# Reading an antibody interface on a PEP-CTERM protein

The target was a PEP-CTERM sorting domain-containing protein from Pseudomonadota: MNKLTNQILSGAVVTLLLVCAHNASAEKIWNWRYTSGSVVARGTLTTAETADAQGFYPILSIAGHRNGERITGLHPTGKSIPGNEPFTLDNLIRIDAQGQITPHGFGFTTASGGYANTFYAEFLATPVYMEVFITPVNYSELPIKFSATPVTEPEIQLDAPVGGSEKMDD

The starting binder was an antibody Fv: VH: EVQLVESGGGLVQPGGSLRLSCAASGYTIEDEFMNWVRQAPGKGLEWVGMILAEFGYTRYNQKFKDRFTISVDKSKNTLYLQMNSLRAEDTAVYYCARAKHSLPNTPFDYWGQGTLVTVSS VL: DIQMTQSPSSLSASVGDRVTITCRASKTIFIKLAWYQQKPGKAPKLLIYSASSLQSGVPSRFSGSGSGTDFTLTISSLQPEDFATYYCQQYNRLPWTFGQGTKVEIK

In silico complex, binder last:
Amino acid sequence: MNKLTNQILSGAVVTLLLVCAHNASAEKIWNWRYTSGSVVARGTLTTAETADAQGFYPILSIAGHRNGERITGLHPTGKSIPGNEPFTLDNLIRIDAQGQITPHGFGFTTASGGYANTFYAEFLATPVYMEVFITPVNYSELPIKFSATPVTEPEIQLDAPVGGSEKMDD
Amino acid sequence: EVQLVESGGGLVQPGGSLRLSCAASGYTIEDEFMNWVRQAPGKGLEWVGMILAEFGYTRYNQKFKDRFTISVDKSKNTLYLQMNSLRAEDTAVYYCARAKHSLPNTPFDYWGQGTLVTVSS
Amino acid sequence: DIQMTQSPSSLSASVGDRVTITCRASKTIFIKLAWYQQKPGKAPKLLIYSASSLQSGVPSRFSGSGSGTDFTLTISSLQPEDFATYYCQQYNRLPWTFGQGTKVEIK
Repeated sequence: MNKLTNQILSGAVVTLLLVCAHNASAEKIWNWRYTSGSVVARGTLTTAETADAQGFYPILSIAGHRNGERITGLHPTGKSIPGNEPFTLDNLIRIDAQGQITPHGFGFTTASGGYANTFYAEFLATPVYMEVFITPVNYSELPIKFSATPVTEPEIQLDAPVGGSEKMDD
Repeated sequence: EVQLVESGGGLVQPGGSLRLSCAASGYTIEDEFMNWVRQAPGKGLEWVGMILAEFGYTRYNQKFKDRFTISVDKSKNTLYLQMNSLRAEDTAVYYCARAKHSLPNTPFDYWGQGTLVTVSS
Repeated sequence: DIQMTQSPSSLSASVGDRVTITCRASKTIFIKLAWYQQKPGKAPKLLIYSASSLQSGVPSRFSGSGSGTDFTLTISSLQPEDFATYYCQQYNRLPWTFGQGTKVEIK
């Protein structure tokens, strides 16, 4: 390896370390769940650390179960779940209680080959969260109660002097 | 036993309004997808809309959205169809129906006997 | 909207005949198809759901088949009480839509 190559690599390593440090700390973990009379789904998801100007975080991965069936992955941003064309996903989530996901929503796959699109139907007279679920032999469209909460470090959230008073009593 | 009984049909002038009722018994109407379906004399069946009152969730056949409103009074276990700006083509028997299996996209396993609405000048 | 087309619009048959009614959807509805029977002055009665599943209390002479866009209701041996109008309905995508009906008359 040449001396010039070592100088370029040394400079690249410093630049990469700064970029890697930003990227390495850029993921948030969320607990999510939704329910309806016929559906219970829950699990975890990860997002980028930085929200956009509207407060939305890009979802990077999802895991959990839908009616006991394992979730196998996030459906790609900009795609429709199969059978729900032309409605594409944006895979965005925010902390705001009034609409944590968009009318495009996010999507995931299940172990038996099902596809879910979960979204906030703000265009309805009474806005509700919705699930569209599609398999080769079934289609459903169902209002749901959805919530997602960022996972905070347990010692900060559970034991902090502001939020942890009952634990301090024990 | 599940029973559905419609009422409130009758003769109304064009441009008039009418509220239909569907009294449910044998189950909690708020927990089920409830539908309105109509049938013009000598014609086929046409879906009007549905409600799941637990969520305040309503969906309408687009041709009725701005004129018809579906609601539930859970204290009376009763479904309503408010019809405004009625036209001659709205003359039909109106049925309430319950979706099978507490799902929106299922067939209707229980029907009322219907109530006739006649819109005539 | 998904259009549902039934065939024939009417038919005449004798008691004991095998009767076949078809229903075609303008787009795939998978198996989200129901068949109803309606007698004059009465509400529709659910016969078949999920294309081929027999509703509780419906006689076994009624059967359904098909998937995708093409569906069939069969009455294997027509009985006097089976003279009625039959409707198919899709419940795959809103708005829910019905076929125009098939009137089965006694010959």

The site consisted mostly of strands, centered on target residues 135 to 145 and flanked by residues 35 to 39 and a hydrophobic patch of Leu124, Val128 and Met130. Binder residues are labelled VH or VL here, and all others belong to the target. Numbering runs sequentially along each chain rather than following an antibody scheme.

Nothing here was measured: every structure and every effect on binding was computed. Each candidate was made from the best design so far, called the parent, and compared with it.

## The VH aromatics and the contacts around them

What VL R93I did to predicted binding was weaken it severely. In CDR-L3, VL Arg93 had hydrogen-bonded to the backbone of Gly83 and rested against Tyr139. Isoleucine is shorter and has no side-chain donor, which may explain the loss, although the candidate could not be placed reliably on the target.

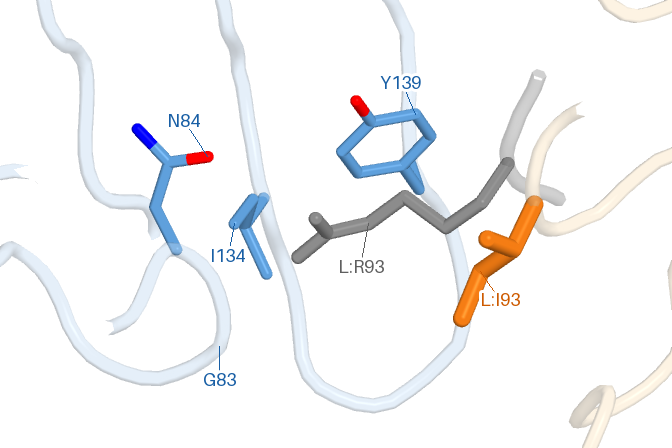
VL R93I near target Gly83 and Tyr139, with the old side chain gray, the new one orange and target residues blue. Here and below, any dashes link polar atoms that lie close in one sampled model; the text follows the consensus of the predictions, so the two can differ.

Compared with the parent, the binder carrying VH F33I + VL F30W showed a large loss of predicted affinity. VH Phe33 had covered Leu142 and Pro143, while VL Phe30 lay against Pro136 and Val137. One ring was removed and the other enlarged, and no dependable complex emerged. Either mutation could have been responsible.

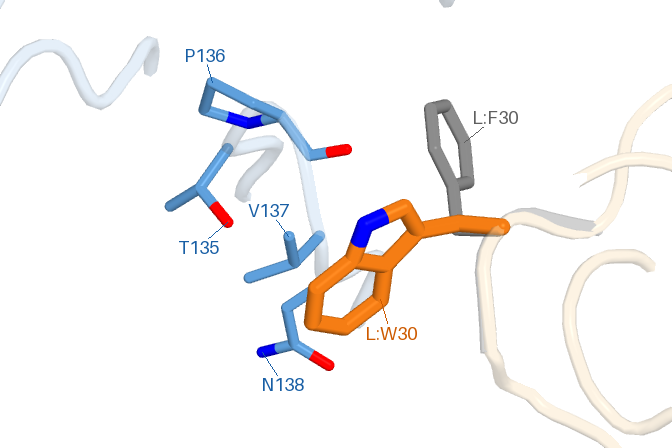
VL F30W laid onto the parent's pose, beside target Pro136 and Val137.

Set against the parent, VH Y57M + VL R93H was far inferior in modelled binding, with no clear binding position. VH Tyr57 had spanned Leu124, Val128, Met130 and Pro143. Flexible methionine may cover that patch less well than a flat ring, and histidine lacks arginine's reach, but the two effects could not be separated.

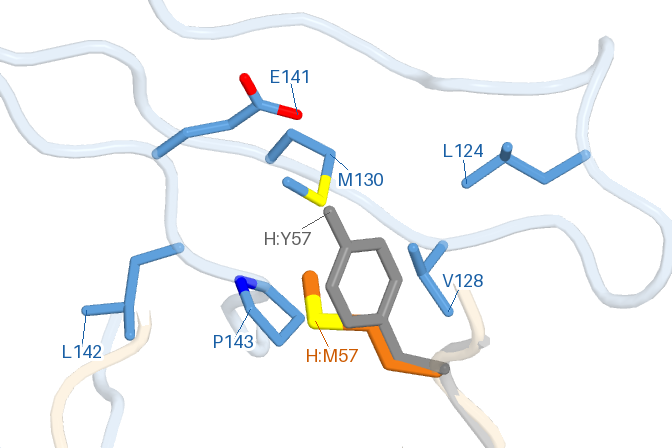
VH Y57M laid onto the parent's pose, among target Leu124, Val128, Met130 and Pro143.

The VH Y57H + VH N105S mutations sharply reduced predicted affinity. Histidine offered the same hydrophobic patch a smaller, more polar ring. Serine shortened VH Asn105, which had hydrogen-bonded to the Tyr139 backbone and touched Ser140. Both were plausible costs, though the new contacts were too uncertain to read.

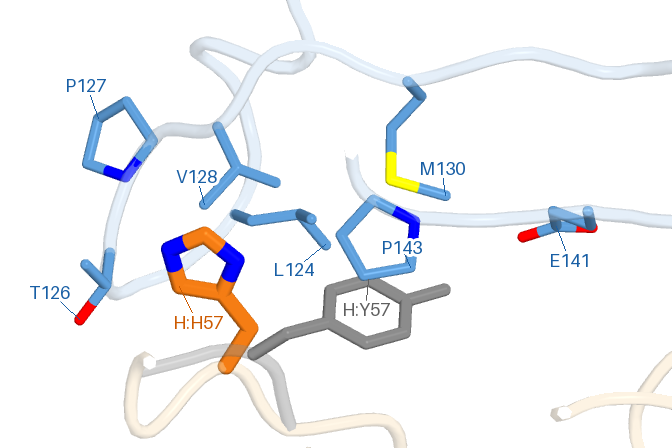
VH Y57H superimposed on the parent's pose, near target Leu124, Val128, Met130 and Pro143.

If I had to sum up the prediction for VH R59Y, it would be "much worse". VH Arg59 had formed a salt bridge with Glu141, and the tyrosine candidate found no convincing fit. A neutral ring cannot replace that charge pairing, so this single mutation suggested that Glu141 favors a positive partner.

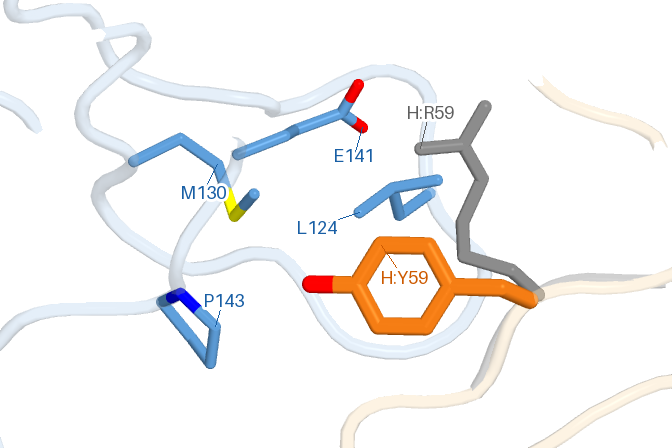
VH R59Y laid onto the parent's pose, with target Glu141, Leu124 and Met130.

The VH F55Y + VH Y57L + VH N105K candidate was predicted to bind far less tightly than the parent. VH Phe55 had nestled against Ser36, Pro143, Ile144 and Lys145. It gained a hydroxyl just as VH Tyr57 lost its ring and VH Asn105 gave way to a long, charged side chain. With no trustworthy structure, the damage could not be assigned.

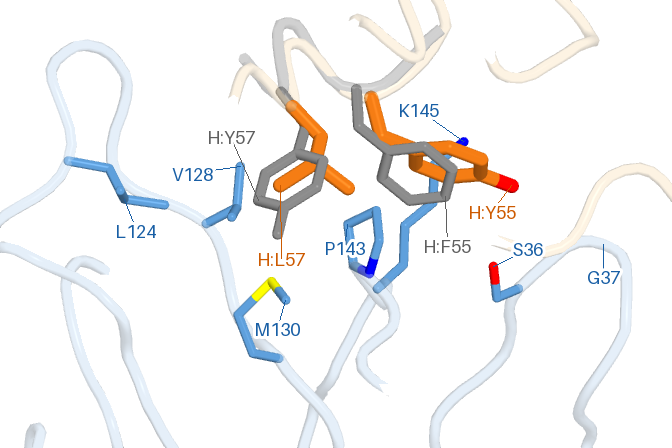
VH F55Y + VH Y57L laid onto the parent's pose, near target Ser36, Leu124, Met130, Pro143 and Lys145.

The effect of VH R59S + VL I31V was to weaken computed binding greatly, leaving the binder's placement unresolved. Serine could not preserve the salt bridge to Glu141, whereas VL Ile31 had only grazed Val137. Given the earlier tyrosine result, losing VH Arg59 seemed the likelier cause.

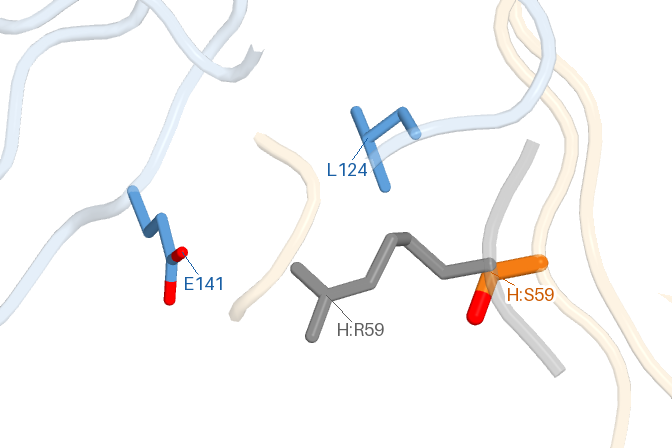
VH R59S beside target Leu124 and Glu141.

Relative to the parent, VH F55Y + VL N92K showed a steep drop in expected affinity and gave no reliable complex. The added hydroxyl may have crowded the surface around Pro143 and Ile144. Alternatively, lysine may have fitted poorly beside Tyr139, which VL Asn92 had only brushed. The starting design remained the parent.

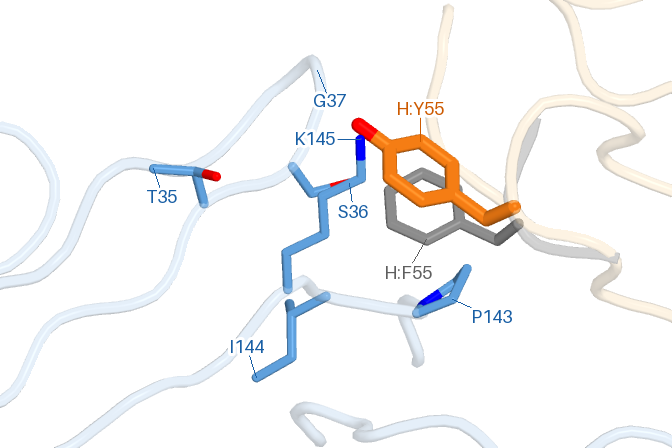
VH F55Y superimposed on the parent's pose, with target Ser36, Pro143, Ile144 and Lys145.

## CDR-H3 and the CDR-L1 edge

When VH S102E + VL I31K was set against the parent, its predicted binding was far superior. VH Ser102 had made no steady contact, but glutamate lay against Gly37, and neighboring VH Leu103 gained contact with Leu142. VL Lys31 gave up isoleucine's faint touch on Val137. The contacts pointed to better seating of CDR-H3, although neither mutation was tested alone. Both were carried forward in the new parent.

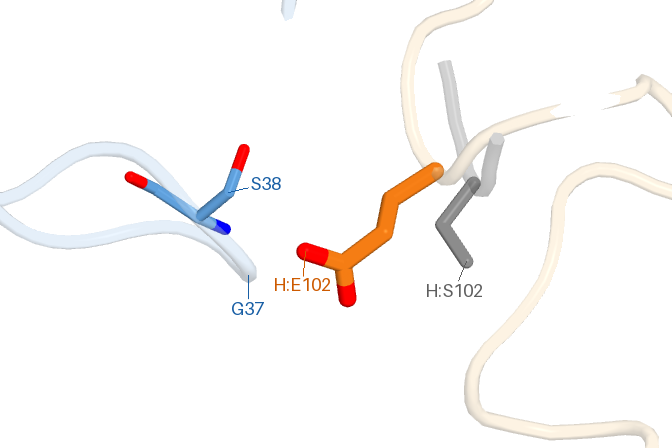
VH S102E beside target Gly37 and Ser38.

The VL F30V mutation reduced modelled affinity. Phenylalanine had reached both Pro136 and Val137, while valine kept only Val137. The smaller side chain probably buried less of this nonpolar target loop, and the parent was retained.

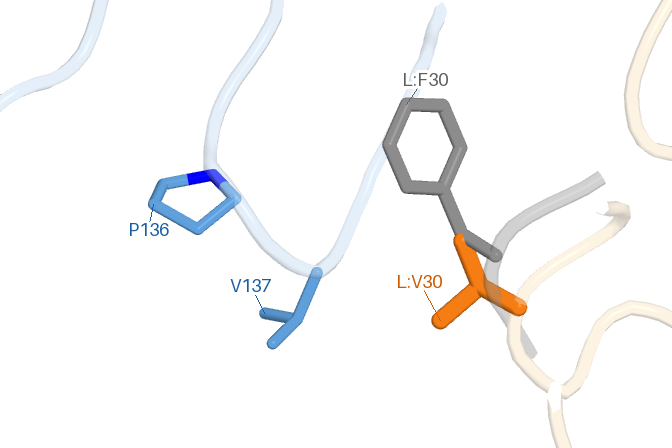
VL F30V next to target Pro136 and Val137.

In a word, the prediction for VH T28N + VH K100R was "better". Neither position contacted the target steadily before or after, and VH Leu103 actually lost its contact with Leu142. The contacts did not explain the gain, but this candidate became the parent.

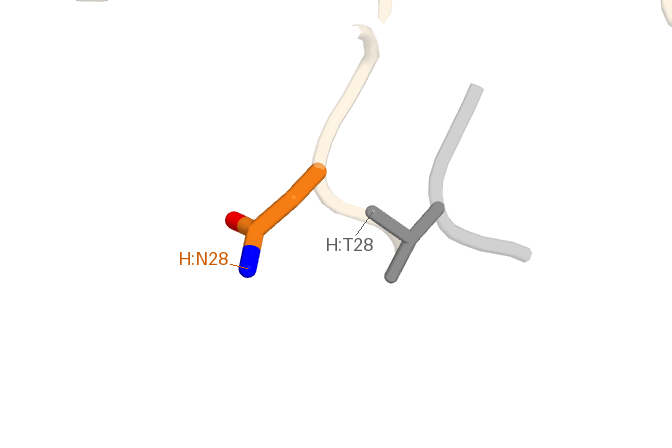
VH T28N, with no target residue close enough to be drawn.

## CDR-H2 and the tip of CDR-H3

The VH Y57W candidate was expected to bind much less tightly than the parent. In that parent, VH Tyr57 sat against Leu124, Met130 and Pro143, while tryptophan yielded no credible arrangement. Aromatic character alone was apparently not enough, perhaps because the double ring was too bulky for the space.

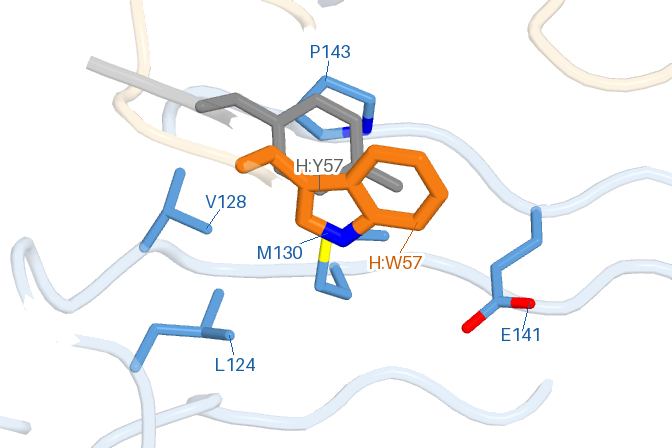
VH Y57W among target Leu124, Val128, Met130 and Pro143.

What VH F55Y did on its own was weaken predicted binding drastically. Phenylalanine had still been lodged against Ser36, Pro143, Ile144 and Lys145, and one extra hydroxyl left the complex ill-defined. That group may have clashed or been buried without a hydrogen-bond partner. This mutation could therefore have been enough to sink both earlier combinations that contained it.

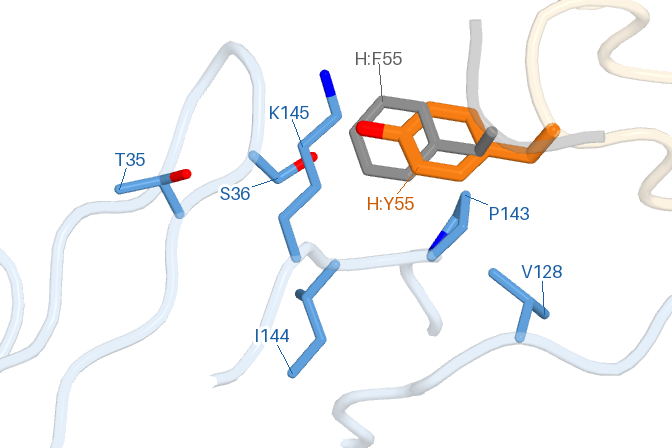
VH F55Y near target Ser36, Pro143, Ile144 and Lys145.

Compared with the parent, the binder carrying VH L103E showed a gain in computed affinity. Leucine and glutamate both made only glancing contact with Ser38, so no new interaction accounted for it. A charged side chain may simply have suited this polar edge better than a greasy one. The mutation was kept.

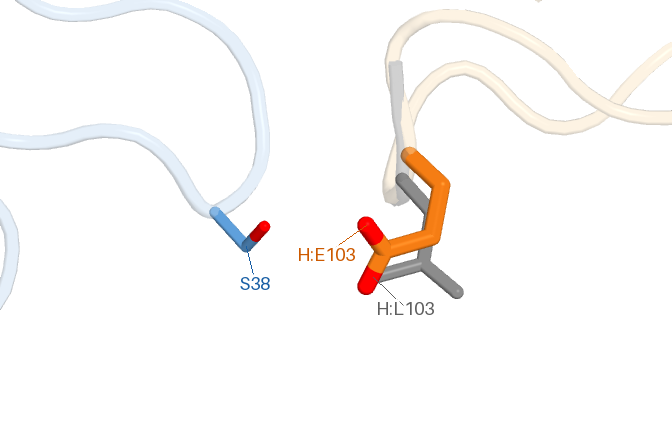
VH L103E beside target Ser38.

Set against this new parent, VH E54D was about indistinguishable in predicted binding. Aspartate preserved the salt bridge to Lys145 but lost glutamate's packing against it, while VH Pro104 picked up Val39. The charge seemed to matter more than the side chain's length. With no clear advantage, the mutation was not carried forward.

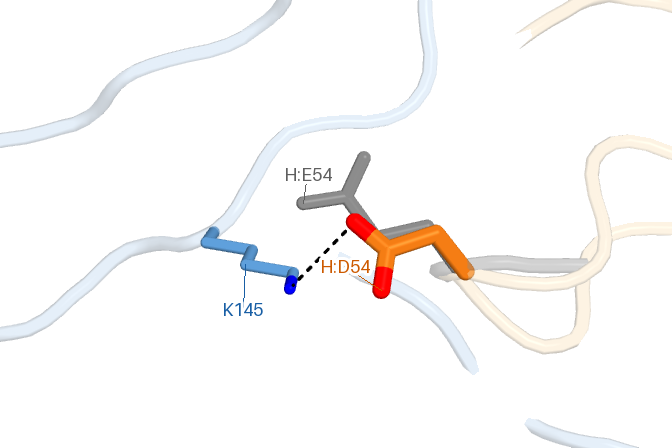
VH E54D with target Lys145.

## The VL loops around Asn138 and Tyr139

The VL F30V + VL R93Y mutations lowered predicted affinity and were dropped. VL Phe30 had touched Pro136, Val137 and Asn138, but valine reached only Pro136. VL Tyr93 kept neither of arginine's contacts with Gly83 and Tyr139.

The binder also shifted. VH Leu52 met Pro143, VH Glu103 met Asn138, and VH Tyr57 traded its contact with Val128 for a hydrogen bond to Glu141. VH His101 lost its hydrogen bond and packing with Ser36. The new contacts apparently did not make up for the old.

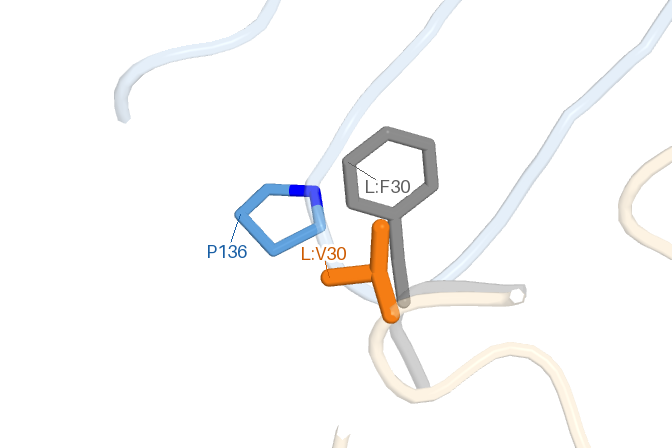
VL F30V near target Pro136, with the parent laid onto the new pose.

My one-word summary of VL K32N + VL N92V + VL W96Y, as modelled, would be "better", and all three were kept. VL Asn32 preserved the hydrogen bond that lysine had made to Asn138. VL Val92 packed against Tyr139, which asparagine had merely skimmed, and VL position 96 had no steady contact either way.

Meanwhile, VL Phe30 let go of Pro136, and VL Arg93 lost its bond to Gly83, so that bond appeared dispensable here. Nonpolar valine against Tyr139 was a plausible source of the gain, but no candidate isolated it.

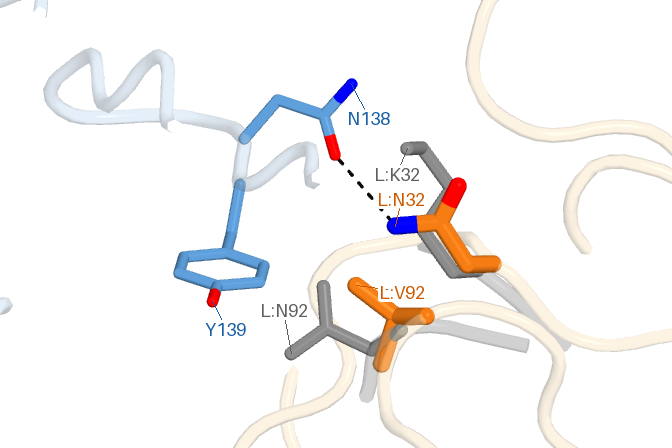
VL K32N + VL N92V beside target Asn138 and Tyr139.

## The whole interface

That candidate was the best overall, with predicted binding far better than the start. It carried VH T28N + K100R + S102E + L103E and VL I31K + K32N + N92V + W96Y.

Its sequence was: VH: EVQLVESGGGLVQPGGSLRLSCAASGYNIEDEFMNWVRQAPGKGLEWVGMILAEFGYTRYNQKFKDRFTISVDKSKNTLYLQMNSLRAEDTAVYYCARARHEEPNTPFDYWGQGTLVTVSS VL: DIQMTQSPSSLSASVGDRVTITCRASKTIFKNLAWYQQKPGKAPKLLIYSASSLQSGVPSRFSGSGSGTDFTLTISSLQPEDFATYYCQQYVRLPYTFGQGTKVEIK

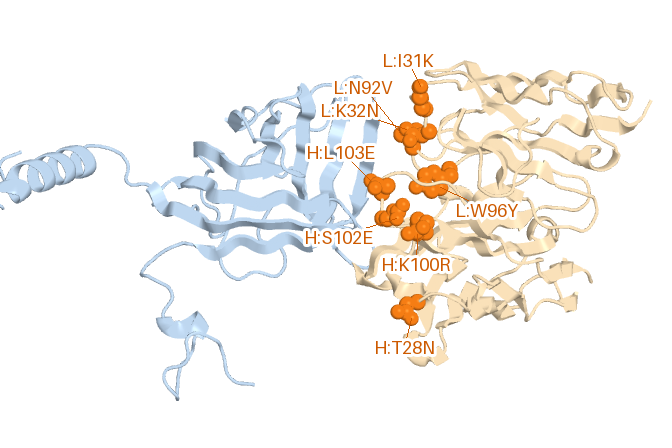
The final complex, with the target pale blue, the binder pale orange and side chains that differ from the start as orange spheres.

The predictions favored a closely fitted aromatic core around Pro143, made of VH Phe33, Phe55 and Tyr57. The evidence was firmest for the latter two, since VH Phe33 was never changed alone. Beside that core, they favored complementary charges: VH Arg59 for Glu141, and either acidic residue at VH position 54 for Lys145.

Along the target's Ser36 to Ser38 stretch, the preferred CDR-H3 was polar. In the final model, VH His101 hydrogen-bonded to Ser36 and the Gly37 backbone, while VH Glu103 and the backbone of VH Glu102 bonded to Ser38. VH Pro104 covered Val39 and Leu142, and VH Asn105 held the Tyr139 backbone. On the other chain, the favored combination was a broad ring at VL position 30, a hydrogen-bond partner for Asn138 at VL position 32, and VL Val92 and Arg93 against Tyr139.

The predictions argued against adding a hydroxyl to VH Phe55, resizing VH Tyr57, removing the charge of VH Arg59, shrinking VL Phe30 or replacing VL Arg93. Every predicted gain came from leaving the aromatic core and its salt bridges intact and changing residues outside them.